A tyrosine on a strand of the fucose-specific lectin from Aspergillaceae marked the site studied here, together with a nearby phenylalanine and several largely polar loops. The binder was a helical minibinder of 85 residues. All structures were computed, and every outcome was a prediction drawn from those models rather than a measurement.

Target sequence: MSLPTSISGIESGELNALYYARRNGTLARLVAQKAGPEDPKNPKYKVERIELKSEVVDTAIPHISTVAYTQGGKQVRIYYIGYSDKGNKFQLKELCQTDNGPWFDGALNHKKHYISKDSRISAVVAEQQKHLNVFYLDEDETLNVAWVTLGQEAWSNREVYDGKF

Starting binder: DDDDDDDDDEDARRLRRRLERTFRILFRRRYGDDADGRDRRRVLRNDRRAAEELIREAVSAASGSGIDITEEELDEAMESFFRLL

At the start, the binder's first helix ran past target Asn24, Asp58, Tyr83 and Phe90, while its third helix met target Lys117. Each trial changed the template, meaning the best design up to that point.

## Trial 1: Arg18 and Ser65

R18K/S65I ranked about level with the starting design, which remained the template. In the first helix, Arg18 had rested on target Gly25 and hydrogen-bonded to the backbone of Thr59 and Ala60. Lysine bonded to the backbone of target Arg23 instead and kept the main-chain bond to Tyr83, while binder Arg21 gained a salt bridge to target Asp58. Another long, positive donor thus seemed acceptable here. Loop position 65 made no lasting contact in either form.

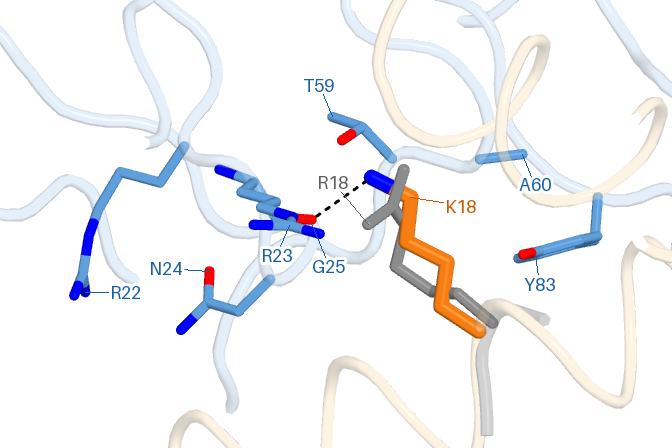
R18K, with the old side chain in gray, the new one in orange and target residues, including Arg23, Thr59, Ala60 and Tyr83, in blue. Dashes in these pictures mark polar contacts in a single prediction; a bond that most other predictions lack is treated as absent in the text.

## Trial 2: Leu15 and Ile25

L15E/I25N was predicted to impair binding severely and was discarded. Binder Ile25, in the first helix, had nestled between target Tyr83, Phe90 and the Gly87–Lys89 loop, whereas Leu15 had no stable contact. The variant could not be placed reliably on the target. A polar asparagine may have suited the aromatic patch poorly, or glutamate may have disturbed the binder's fold.

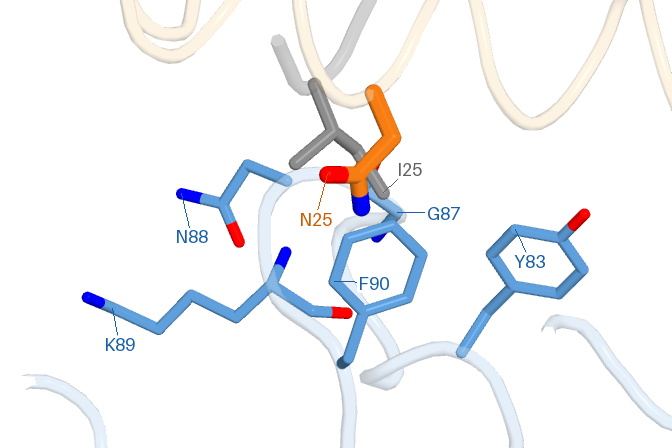
I25N with target Tyr83, Gly87, Asn88, Lys89 and Phe90.

## Trial 3: Leu15 and Ile25 again

L15M/I25A left predicted affinity essentially unchanged and was not kept. Met15 only grazed target Arg23. Ala25 retained target Asn88 and Phe90 from isoleucine's wider footprint, and new contacts may have compensated: binder Leu26 reached Phe90, and binder Arg28 engaged Asn88 and the backbone of Lys86. Isoleucine's full bulk was therefore dispensable in this setting.

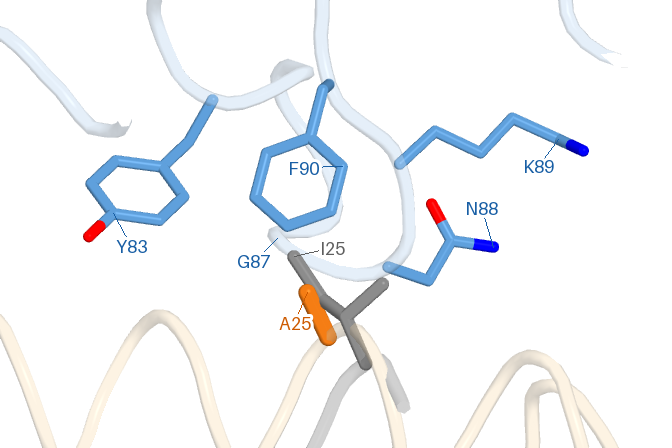
I25A with target Tyr83, Asn88 and Phe90.

## Trial 4: Leu26 and Arg29

With L26S/R29Q, the modelled interaction got weaker, so the template stood. These first-helix residues had respectively leaned on target Lys117 and bonded to the backbone of Glu139, and their shorter replacements hardly reached those partners. Binder Arg18 and Thr22 also lost their hydrogen bonds to target Tyr83, and Glu57 its salt bridge to Lys117. The loosening appeared widespread, but could not be assigned to either change alone.

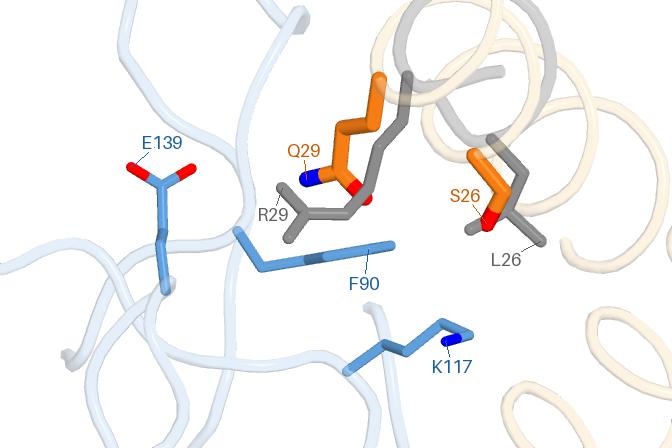
L26S/R29Q with target Phe90, Lys117 and Glu139.

## Trial 5: Ser65

S65T scored on a par with the template and was not adopted. The loop serine had no persistent contact, and threonine's extra methyl group brought only a glancing touch with target Thr5.

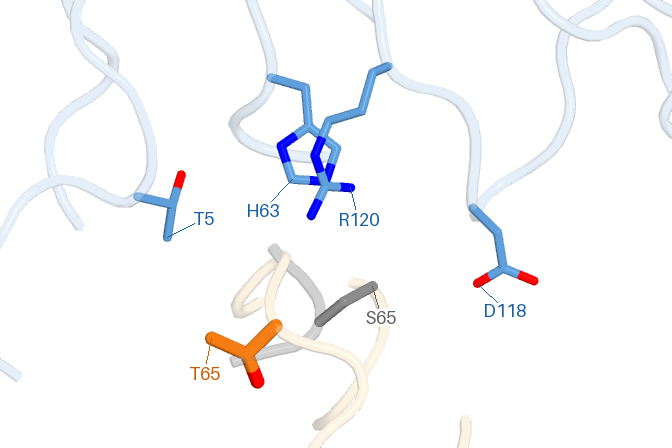
S65T with target Thr5, His63, Asp118 and Arg120.

## Trial 6: Ala61

A61V was predicted to improve binding and entered the template. In the third helix, alanine had lain against target Lys117. Valine kept that contact and also reached target Ile61. Its branched, nonpolar side chain probably filled space between the isoleucine and the hydrocarbon stem of the lysine, burying more hydrophobic surface.

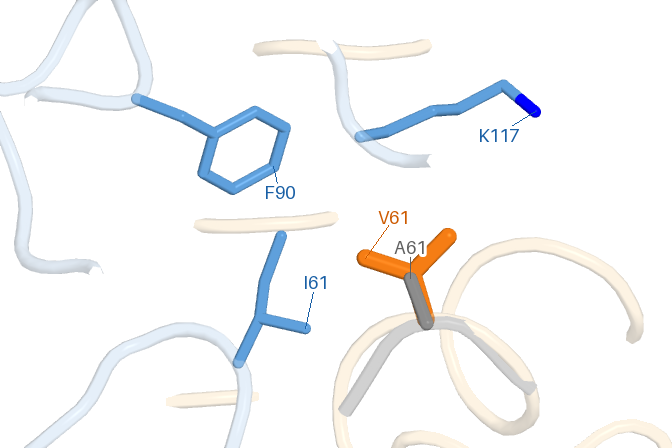
A61V with target Ile61, Phe90 and Lys117.

## Trial 7: Glu57 and Val61

E57Q/V61M ranked far below the new template and was dropped. Methionine preserved valine's contacts and added target Phe90. However, neutral Gln57 in the same helix could not maintain glutamate's salt bridge to target Lys117, and binder Leu26 also came away from that lysine. The missing charge pair was a plausible cause, although crowding by methionine could not be excluded.

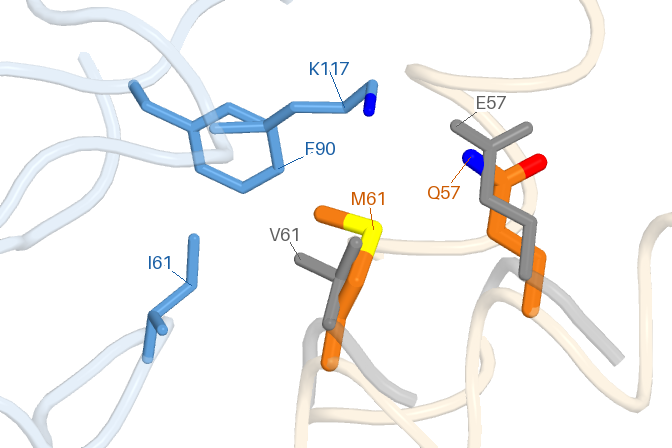
E57Q/V61M with target Ile61, Phe90 and Lys117.

## Trial 8: Arg14

For R14K, predicted affinity was lower, and arginine stayed. Like arginine, this first-helix lysine touched target Thr26 and paired with Asp58, and it even added Asn24. Farther along, binder Leu26 lost contact with target Lys117. The local contacts did not explain the decline, though arginine's broad, flat guanidinium group may have fitted the aspartate better.

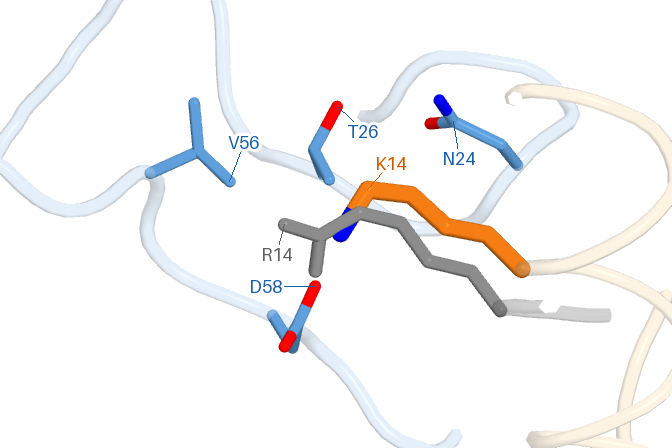
R14K with target Asn24, Thr26, Val56 and Asp58.

## Trial 9: Arg18, Arg21 and Val61

R18A/R21Q/V61T made the modelled interaction much weaker and was rejected. Ala18 could not reproduce arginine's bonds to the backbone of target Asn24 and Thr59, and binder positions 18 and 22 both lost their hydrogen bonds to Tyr83. Gln21 still lay against that tyrosine, while Thr61 kept valine's partners and added target Phe90. The contacts pointed toward position 18, but placing a hydroxyl in nonpolar surroundings at 61 may also have been costly.

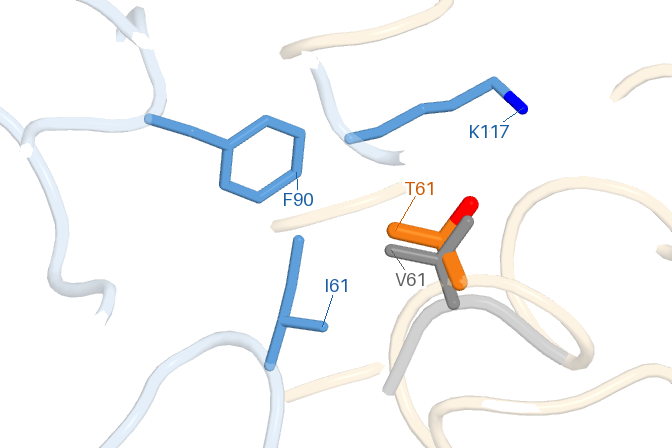
V61T with target Ile61, Phe90 and Lys117.

## Trial 10: Arg21, Arg29 and Ser63

R21K/R29Q/S63T scored above the template, and all three changes were carried forward. Lys21 rested on target Tyr83 as arginine had. Arg29 had lain against target Lys117 in this template, whereas Gln29 merely brushed it and Phe90. Third-helix Thr63, like serine, skimmed target Thr5 and Pro62. Binder Arg14 gained contact with target Asn24, but nothing clearly accounted for the gain. Since R29Q was tolerated here, L26S became the likelier source of the decline in trial 4.

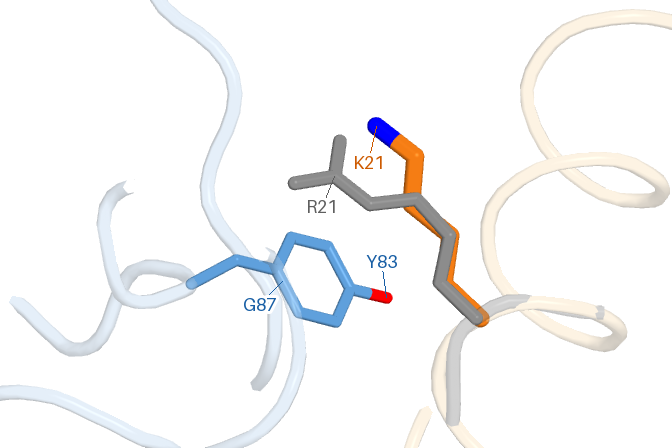
R21K with target Tyr83 and Gly87.

## Trial 11: Asp6

D6F made no appreciable difference to predicted binding and was set aside. Asp6, early in the first helix, had formed a salt bridge with target Arg22, while phenylalanine found no steady partner. Binder Arg14 slipped off target Asn24 and Thr26, but Arg18 gained a bond to the Asn24 backbone, perhaps offsetting the losses.

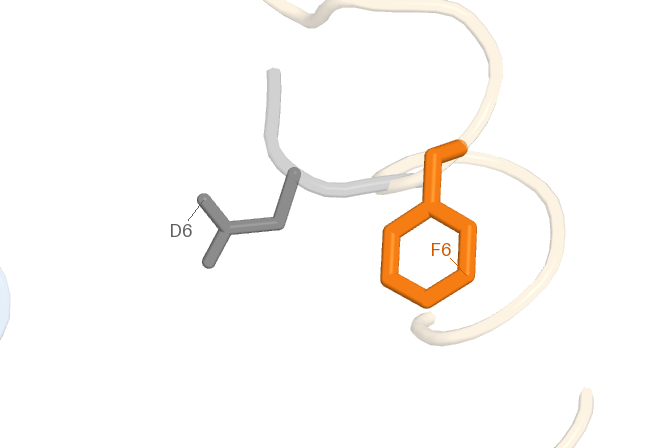
D6F, with the old binder laid onto the new pose and no target residue near enough to draw.

## Trial 12: Lys21 and Ala62

K21H/A62I ranked alongside the template, which was retained. Histidine stayed on target Tyr83 and added a bond to the backbone of Gly87, and binder Arg18 gained one to the Asn24 backbone. Third-helix position 62 remained at the fringe of target Ala60 and Pro62. Exposed hydrogen bonds replace bonds to water, which may explain why these brought no clear benefit.

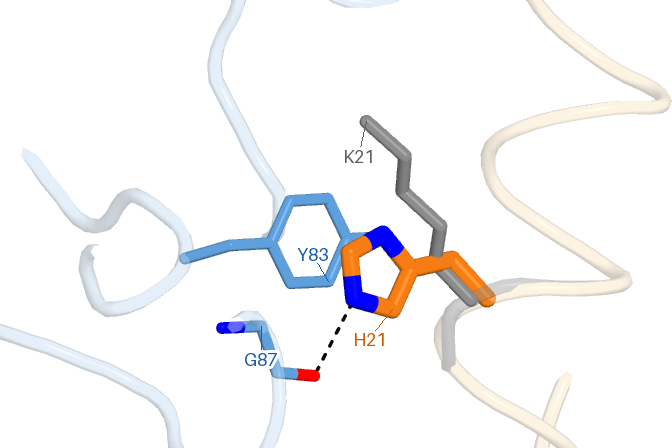
K21H with target Tyr83 and Gly87.

## Trial 13: Asp6 again

With D6A, predicted affinity held steady, and the change was not taken up. The salt bridge to target Arg22 disappeared, and binder Arg18 again picked up the backbone of target Asn24. As both small and large neutral replacements were tolerated, this charge pair appeared expendable.

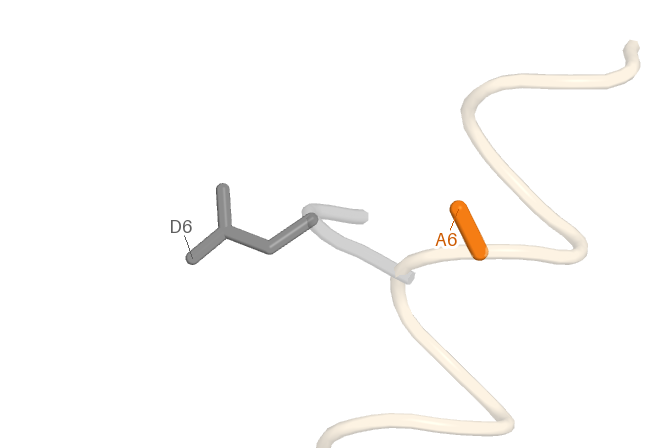
D6A, with the old binder overlaid on the new pose and no target residue within drawing range.

## Trial 14: Ser60 and Ala77

S60R/A77L strengthened the modelled interaction and became the template. Ser60 in the third helix had no regular partner, but arginine reached target Asp118 to form a salt bridge, despite approaching the like charge of Lys117. Position 77, in the fourth helix, stayed off the interface. The new charge pair was the visible explanation, although leucine might have helped through the binder's own packing.

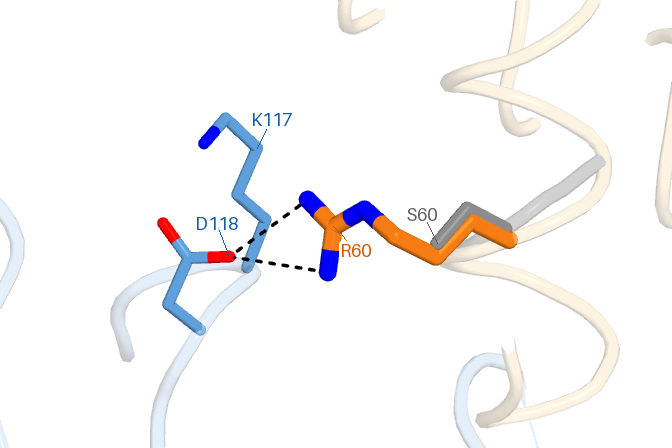
S60R with target Lys117 and Asp118.

## Trial 15: Arg18

R18P ranked lower than the template and was not kept. Proline lay against target Tyr83 and preserved the main-chain bond to it, but gave up arginine's bonds to the backbone of Asn24, Thr59 and Ala60. Binder Asp11 also lost its salt bridge to target Arg22. Proline cannot donate hydrogen bonds and tends to bend helices, and either property could have contributed.

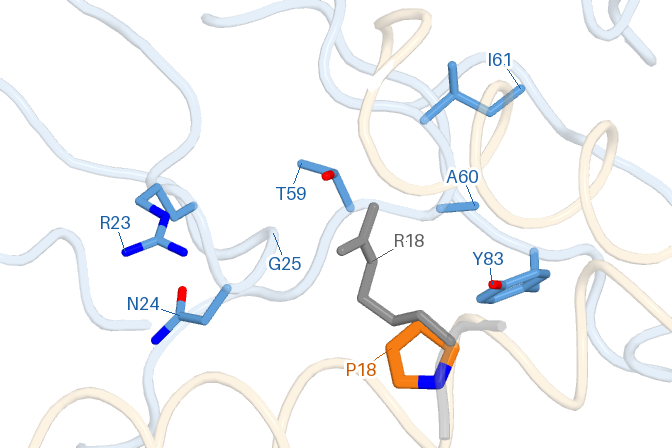
R18P with target Asn24, Gly25, Thr59, Ala60 and Tyr83.

## The resulting design

The best design came from trial 14. It carried R21K/R29Q/S60R/A61V/S63T/A77L, and its predicted affinity was far higher than that of the starting binder.

Final binder: DDDDDDDDDEDARRLRRRLEKTFRILFRQRYGDDADGRDRRRVLRNDRRAAEELIREAVRVATGSGIDITEEELDELMESFFRLL

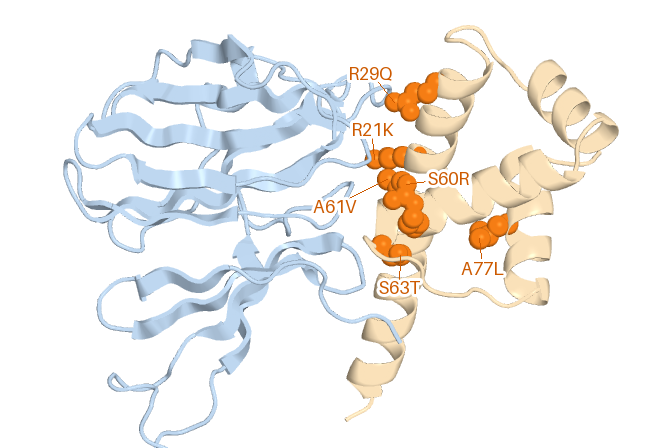
The whole final complex, with the target in pale blue, the binder in pale orange and side chains that differ from the start as orange spheres.

Along the binder's first helix, the predictions favored arginine at 14, facing target Asp58, and a long, positive hydrogen-bond donor at 18 for the target backbone around Asn24 and Thr59. Binder Lys21, Thr22 and a nonpolar residue at 25 covered the target's Tyr83–Phe90 patch, with some latitude at 21 and 25. Binder Asp11 engaged target Arg22 and Asn24 but, like Thr22, was never varied.

Around target Lys117, the favored arrangement was leucine at 26, glutamate at 57 and a compact hydrophobic valine at 61, with arginine at 60 reaching target Asp118. Binder positions 6 and 65 offered little. The predictions argued directly against lysine at 14 and proline at 18. Less certainly, because these came with other changes, they argued against alanine at 18, small polar residues at 25 or 26, and removing the negative charge at 57.